# Swapping side chains on a nanobody against Rho-binding antiterminator

Rho-binding antiterminator is a small bacterial protein. The site in question combines β-strands with helical segments and loops, including the target's N-terminal stretch.

Target sequence: MNATYQSYRPINCEFHDLLEDLATARRLTRVAYLDDAGTMRRGDGVITDVYARQGEEFLSMDSGETIRLDRLVEVHGQTLASFGNADGCAL

Starting nanobody: QLQLVESGGGLVQAGGSLRLSCTASGSADVMGWFRQGPGKEREFVASIIIYNGLTYYVDSVKGRFTISRDNAKNTLYLQMNSLKSEDTAVYYCAAWTIDSSGGSYHWGKGTRVTVSS

Backbone model:
């Protein structure tokens, strides 16, 4: 993995809540995200965990994929852009 | 339909700088630059996630290229410094939207960059 990561940027609180709700319901979820190679990826799966580590937030998919939340573009038909600004949630 | 128009390409000497621009006719969720050198496949250069400004670069351009965006003008930039002959390519502006069928990028027509040694 040869790409340089920027510092984590917290996502909108309502979008974070959506992720938690989808994980709790174990709902089949479509995601689109920017991967470590700079490629847009799209996939279907169940979000198995939403967690924080060292000031960054992640989700895990049942595929084994781990995605930093600020790299998400679309989840379950919703874009991060549709939720407005990137103000972080209180953890 | 989303339209992307690149400009700013040209001939430049090795070690020089060049700034590419891409004006988009509408909204995008991710924008970026790809390039295709002579006899080579198109390769990723840099991208930006529009809503949060997160940027991503291929290793070969880190520290030399900077991607940025002017939200008011709906314009994407690529500042290219310390250019090398290996950077010679047609540079394509690319955009991805949630509405894209099949999850494909939309592409501009490209702008040619030639780096002479």
């Amino acid at each position: 993995m040869n790409a340089t990561y920027q510092s984590y940027r917290p996502i909108n609180c309502e979008f974070h809540d959506l992720l938690e709700d989808l994980a709790t319901a174990r709902r089949l979820t479509r995601v689109a995200y920017l991967d470590d190679a700079g490629t847009m990826r799209r996939g279907d799966g169940v979000i198995t965990d939403v967690y924080a580590r060292q000031g960054e937030e992640f989700l895990s998919m049942d595929s084994g994929e781990t995605i930093r939340l600020d790299r998400l573009v679309e989840v379950h038909g919703q874009t991060l852009a549709s939720f407005g600004n990137a103000d972080g949630c209180a953890l | 339909q989303l339209q992307l128009v690149e400009s700013g390409g040209g001939l430049v000497q090795a070690g020089g700088s060049l700034r590419l621009s891409c004006t988009a006719s509408g909204s995008a969720d991710v924008m970026g630059w790809f390039r295709q050198g002579p006899g080579k496949e198109r390769e990723f250069v840099a991208s930006i996630i529009i809503y949060n400004g997160l940027t991503y670069y291929v290793d070969s351009v880190k520290g030399r290229f900077t991607i940025s965006r002017d939200n008011a003008k709906n314009t994407l930039y690529l500042q290219m410094n310390s250019l090398k002959s290996e950077d010679t390519a047609v540079y394509y502006c690319a955009a991805w939207t949630i509405d894209s069928s099949g999850g494909s990028y939309h592409w501009g027509k490209g702008t040619r960059v030639t780096v002479s040694s």

Every structure here is a prediction, and every verdict on binding is drawn from those structures rather than from measurement. Residues are numbered sequentially along each chain, not by an antibody scheme. Each mutant is made from the running best nanobody and compared with it.

## Tyrosine in place of Ile98

The nanobody's Ile98 rests against the target's Glu74 and Thr79. With tyrosine there, predicted binding is about the same, so the starting design stays. The ring touches only Glu74, and its extra bulk seems to add nothing.

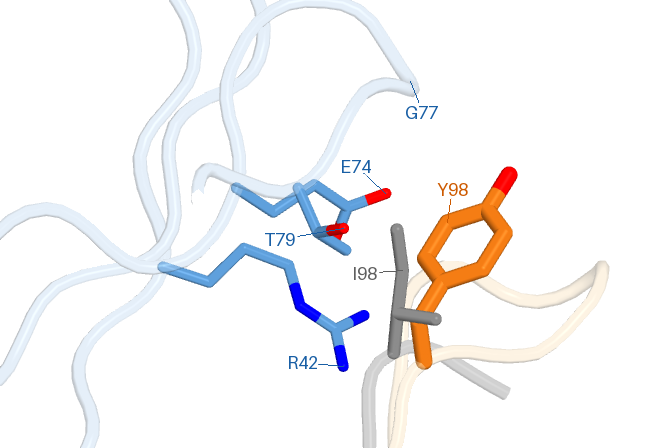
Tyrosine (orange) in place of Ile98 (gray), with target residues in blue, including Arg42, Glu74 and Thr79. The close-ups each come from a single predicted structure, whose polar contacts are dashed; the description keeps to bonds found in a majority of the models.

## Asparagine in place of Tyr51

Tyr51 lies against the target's helical Leu80 and Ala81. Swapping in asparagine is expected to hurt. The mutant has no reliable modelled pose, but a small polar amide probably covers this nonpolar patch poorly.

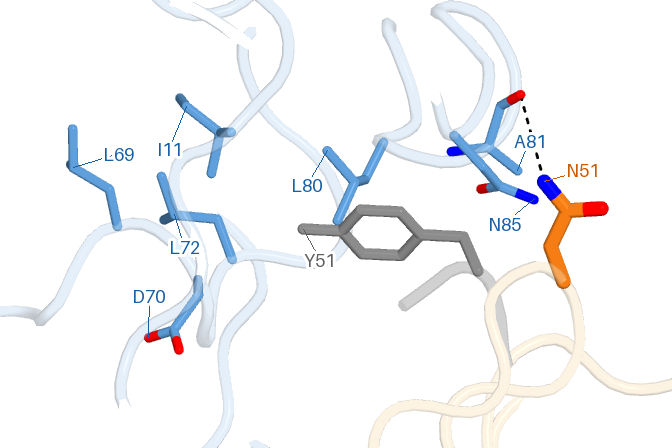
Asparagine in place of Tyr51, near the target's Leu72, Leu80 and Ala81.

## Tryptophan in place of Val30

Val30 touches the target's Met40 and Val73. Tryptophan comes out about level in the prediction and is not kept. It reaches the target's Leu34 and Met40, and backbone hydrogen bonds appear elsewhere, but lost contacts with the target's Arg71 and Val73 may cancel these gains.

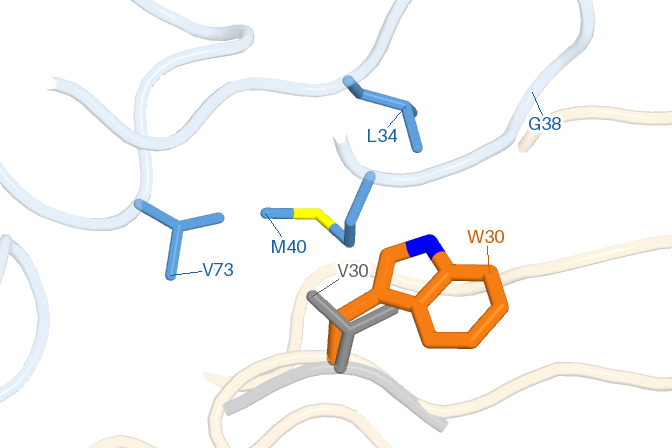
Tryptophan in place of Val30, beside the target's Leu34, Met40 and Val73.

## Tryptophan in place of Val30, alanine in place of Gly103

The same swap at Val30 now comes with alanine at Gly103, which only grazes the target's Arg42. The pair is far superior by the score and becomes the running best.

Trp30 again meets the target's Leu34 and Met40, while Ala103 and Trp96 settle against its Arg42. Since tryptophan alone changes little, alanine makes the difference in this background, perhaps by adding a methyl group and stiffening the loop. Whether it would help alone is untested.

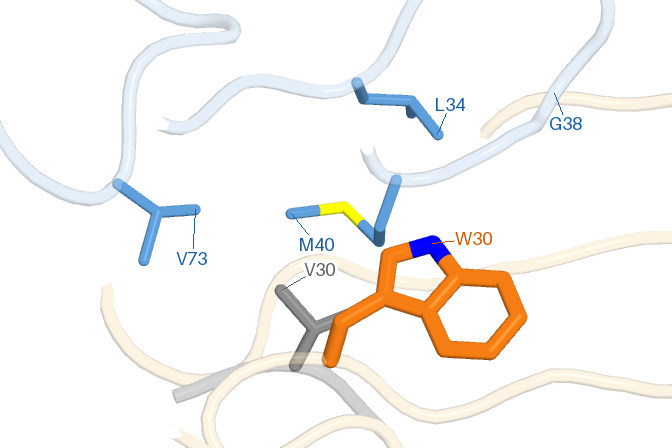
Tryptophan in place of Val30 in the double mutant, with the target's Leu34, Met40 and Val73.

## Valine in place of Ile49

Ile49 nestles among the target's Leu34, Arg71 and Val73. Shortening it to valine makes predicted binding far weaker. No dependable pose emerges, though the result suggests that this spot needs isoleucine's full reach.

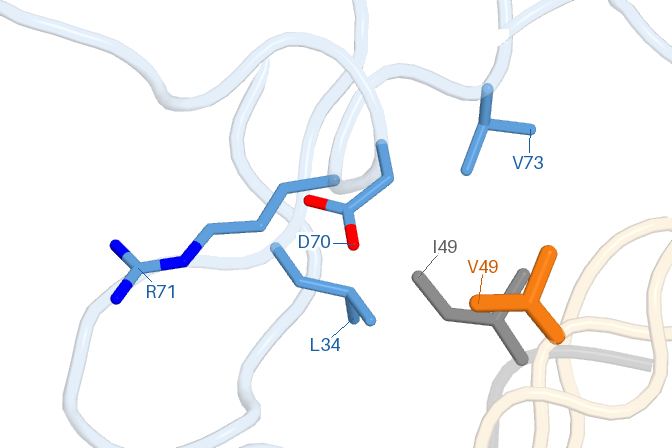
Valine in place of Ile49, among the target's Leu34, Arg71 and Val73.

## Aspartate in place of Asn52

Asn52 hydrogen-bonds through its backbone to the target's Arg9, and through its side chain to the backbone of the target's Asp70. The predicted effect of aspartate is strongly negative, and the pose is uncertain. Aspartate cannot donate a hydrogen bond as the amide can, and its charge may repel Asp70.

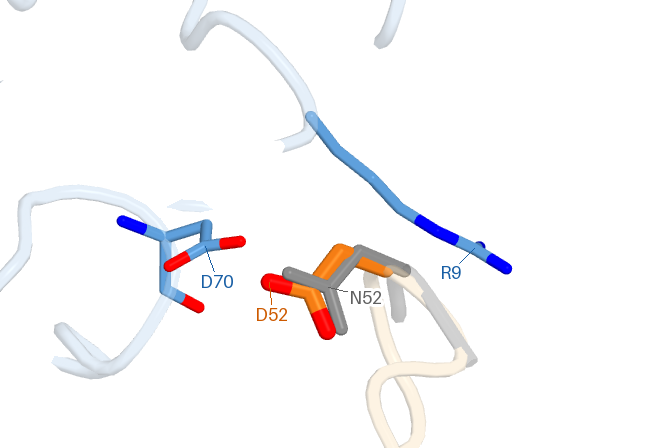
Aspartate in place of Asn52, laid onto the earlier design's pose beside the target's Arg9 and Asp70.

## Leucine in place of Asp29

Asp29 sits against the target's Val73. Leucine comes out ahead in the prediction and is carried forward. It touches the target's Thr79 as well as Val73, and a hydrocarbon side chain likely suits their methyl groups better than a charge does.

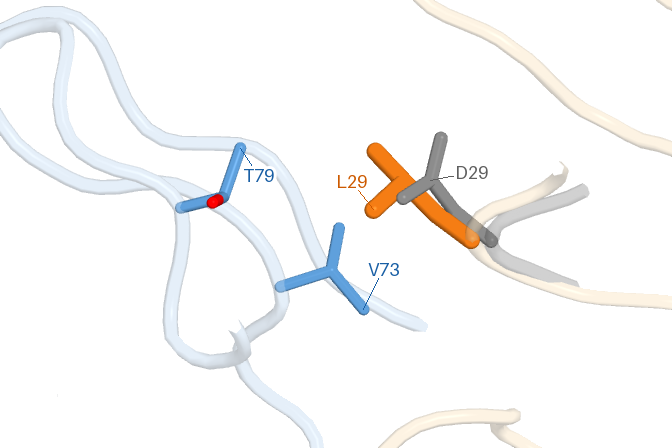
Leucine in place of Asp29, with the target's Val73 and Thr79.

## Valine in place of Trp30, leucine in place of Ile49

Trp30 covers the target's Leu34 and Met40, and Ile49 meets its Leu34, Arg71 and Val73. This mutant is far inferior by the score. Val30 no longer reaches Leu34, and Leu49 misses Val73. Looser hydrophobic packing is a plausible cause, but neither swap can be blamed alone.

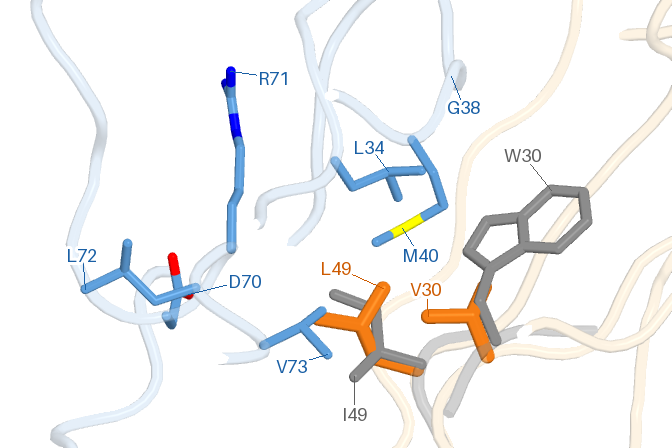
Valine in place of Trp30 and leucine in place of Ile49, with the target's Leu34, Met40, Arg71 and Val73.

## Alanine in place of Tyr105

Tyr105 leans on the target's Met40 and hydrogen-bonds to its backbone. Cutting it back to alanine is expected to hurt badly. The mutant cannot be placed with confidence, possibly because both the ring and the hydroxyl are gone.

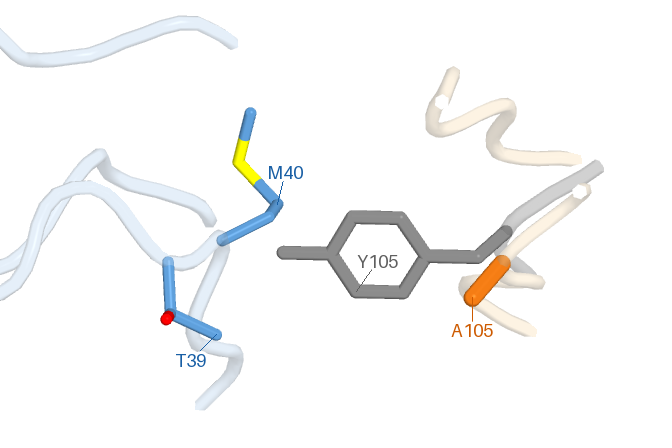
Alanine in place of Tyr105, next to the target's Thr39 and Met40.

## Glutamate in place of Tyr51, valine in place of Trp96

Tyr51 contacts the target's Leu80 and Ala81, while Trp96 spans its Ala32, Met40 and Arg42. Together the swaps come out far behind in the prediction, with no trustworthy pose. Losing the aromatic surfaces probably matters, though each swap's share is unknown.

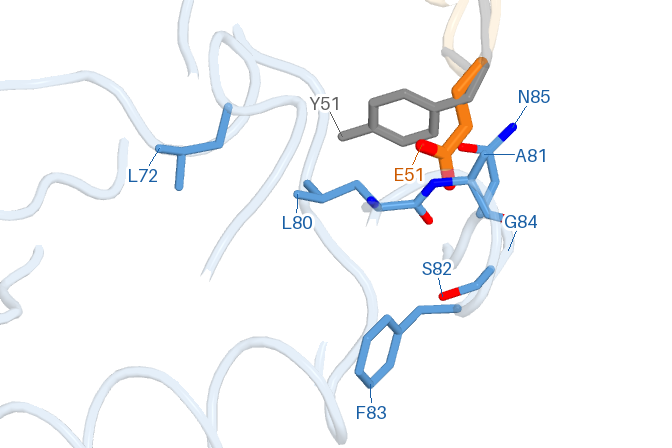
Glutamate in place of Tyr51, laid onto the earlier design's pose near the target's Leu80 and Ala81.

## Threonine in place of Asn52

Asn52 still links to the target's Arg9 and Asp70. Predicted binding is weaker with threonine. The backbone bond to Arg9 survives, but the side-chain bond to Asp70 disappears, presumably because the hydroxyl lacks the amide's reach.

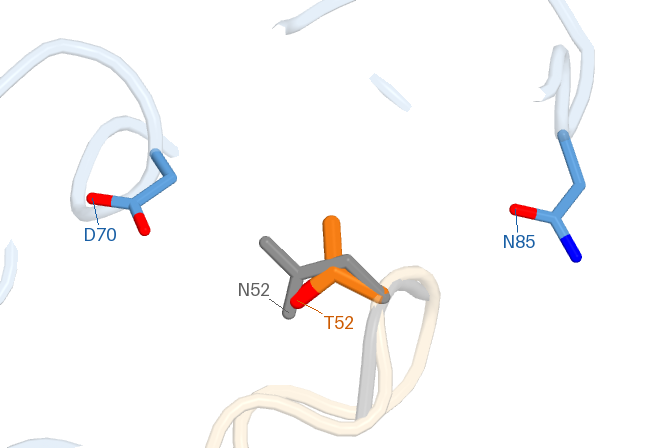
Threonine in place of Asn52, with the target's Asp70 and Asn85.

## Glutamine in place of Ile98

In the running best, Ile98 touches the target's Arg42 and Glu74. Glutamine leaves the prediction essentially unchanged and is not adopted. Hydrogen bonds form to both residues, but on an exposed surface they may merely replace bonds to water.

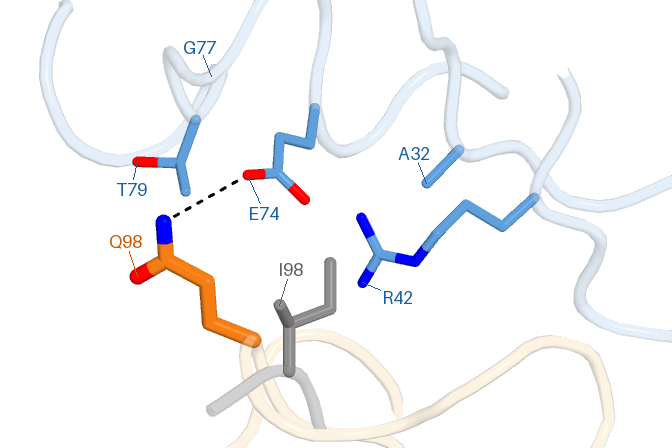
Glutamine in place of Ile98, near the target's Arg42, Glu74 and Thr79.

## Phenylalanine in place of Tyr56

Tyr56 contacts the target's Ala3, Thr4, Tyr5, Leu34, Ala37 and Gly38, and hydrogen-bonds to the backbone of its Asp36. The predicted effect of phenylalanine is positive, making this mutant the running best.

The ring now sits among the target's Ala3, Leu34, Gly38 and Arg71. The nanobody's Trp30 gains a hydrogen bond to that glycine's backbone and, along with Phe44, touches the target's Thr39. Dropping the hydroxyl may let this part of the target settle more snugly.

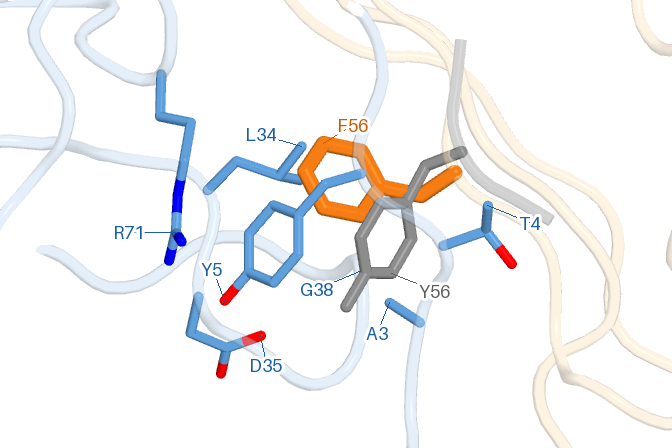
Phenylalanine in place of Tyr56, with the target's Ala3, Leu34, Gly38 and Arg71.

## Leucine in place of Ile98

Ile98 now contacts just the target's Glu74. Leucine is about equal by the score, so isoleucine stays. Leu98 also reaches the target's Arg42, but the nanobody's Ala103 lets go of it, which may be an even trade.

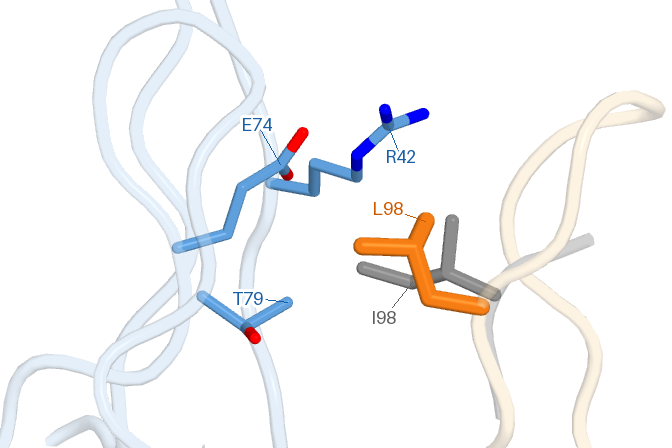
Leucine in place of Ile98, beside the target's Arg42, Glu74 and Thr79.

## Tryptophan in place of Leu29, tyrosine in place of Trp96

Leu29 rests on the target's Val73 and Thr79, and Trp96 on its Ala32, Met40 and Arg42. Predicted binding is far weaker for this pair, and no pose is convincing. Crowding at position 29, poorer coverage at 96, or both could be responsible.

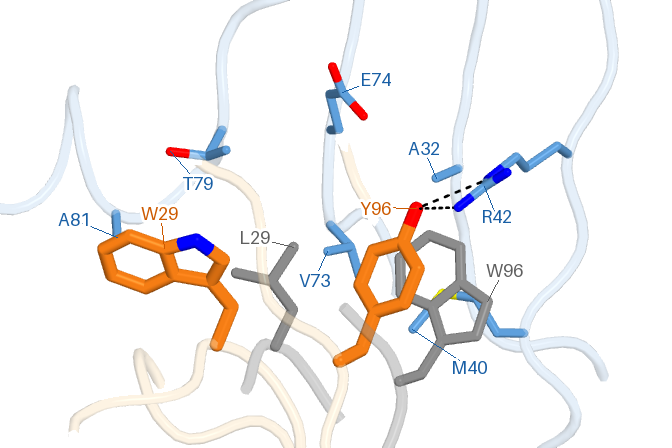
Tryptophan in place of Leu29 and tyrosine in place of Trp96, with the target's Ala32, Met40, Val73 and Thr79.

## Threonine in place of Ser47

Ser47 hydrogen-bonds to the backbone of the target's Gly38. Threonine comes out far behind in the prediction. It loses that bond and only brushes the target's Leu34, while the nanobody's Trp30 loses its own bond to Gly38. There is apparently little room for an added methyl group.

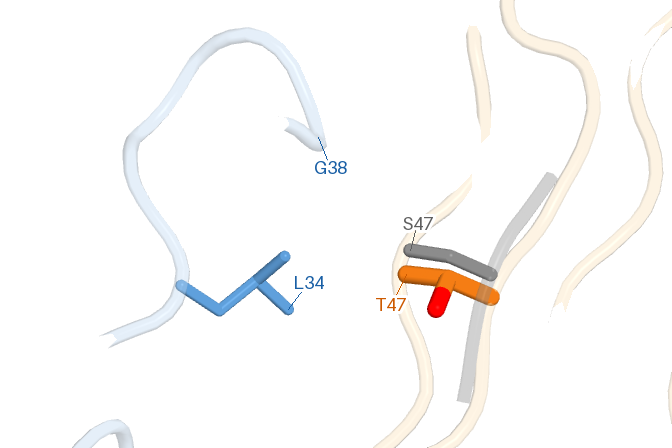
Threonine in place of Ser47, near the target's Leu34 and Gly38.

## Histidine in place of Leu54, isoleucine in place of Phe56

Leu54 lies against the target's Gln6, Arg9, Asp70 and Arg71, and Phe56 against its Ala3, Leu34, Gly38 and Arg71. The combination is inferior by the score. His54 hydrogen-bonds to the target's Gln6, Asp70 and Arg71, but Ile56 loses the target's Ala3 and Gly38. Lost packing may outweigh the new bonds, although the swaps cannot be judged separately.

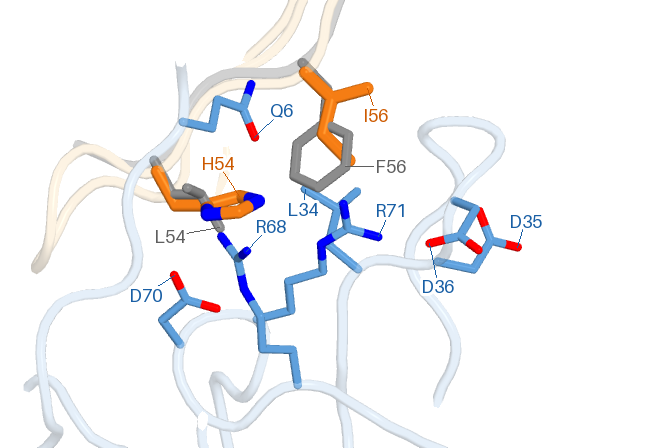
Histidine in place of Leu54 and isoleucine in place of Phe56, with the target's Gln6, Leu34, Asp70 and Arg71.

## The final design

The overall best carries leucine in place of Asp29, tryptophan in place of Val30, phenylalanine in place of Tyr56 and alanine in place of Gly103. Its predicted binding is far stronger than the starting design's, and its interface is modelled with confidence.

Final sequence: QLQLVESGGGLVQAGGSLRLSCTASGSALWMGWFRQGPGKEREFVASIIIYNGLTFYVDSVKGRFTISRDNAKNTLYLQMNSLKSEDTAVYYCAAWTIDSSGASYHWGKGTRVTVSS

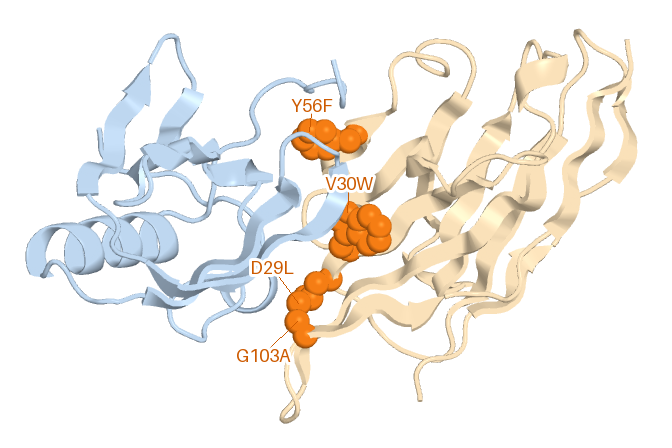
The final complex, with the target in pale blue, the nanobody in pale orange and the swapped side chains as orange spheres.

## What this target wants from a binder

The predictions favor well-fitted hydrophobic cover over the target's Leu34, Met40 and Val73, supplied by the nanobody's Leu29, Trp30, Ile49, Phe56 and Trp96. The support for both tryptophans comes from paired swaps. The predictions also favor Tyr51 against the target's Leu80 and Ala81 and, with Trp30 present, Ala103 against its Arg42.

The favored polar side chains bond to the target's backbone: Ser47 to Gly38, Asn52 to Asp70 and Tyr105 to Met40. Nanobody position 98 is tolerant, taking aromatic, aliphatic or polar side chains with little predicted change.

On the nanobody, the predictions argue against shrinking Ile49, Tyr51 or Tyr105, branching Ser47, or replacing the amide of Asn52. Even conservative swaps can be costly in the models, and extra hydrogen bonds alone do not ensure stronger predicted binding.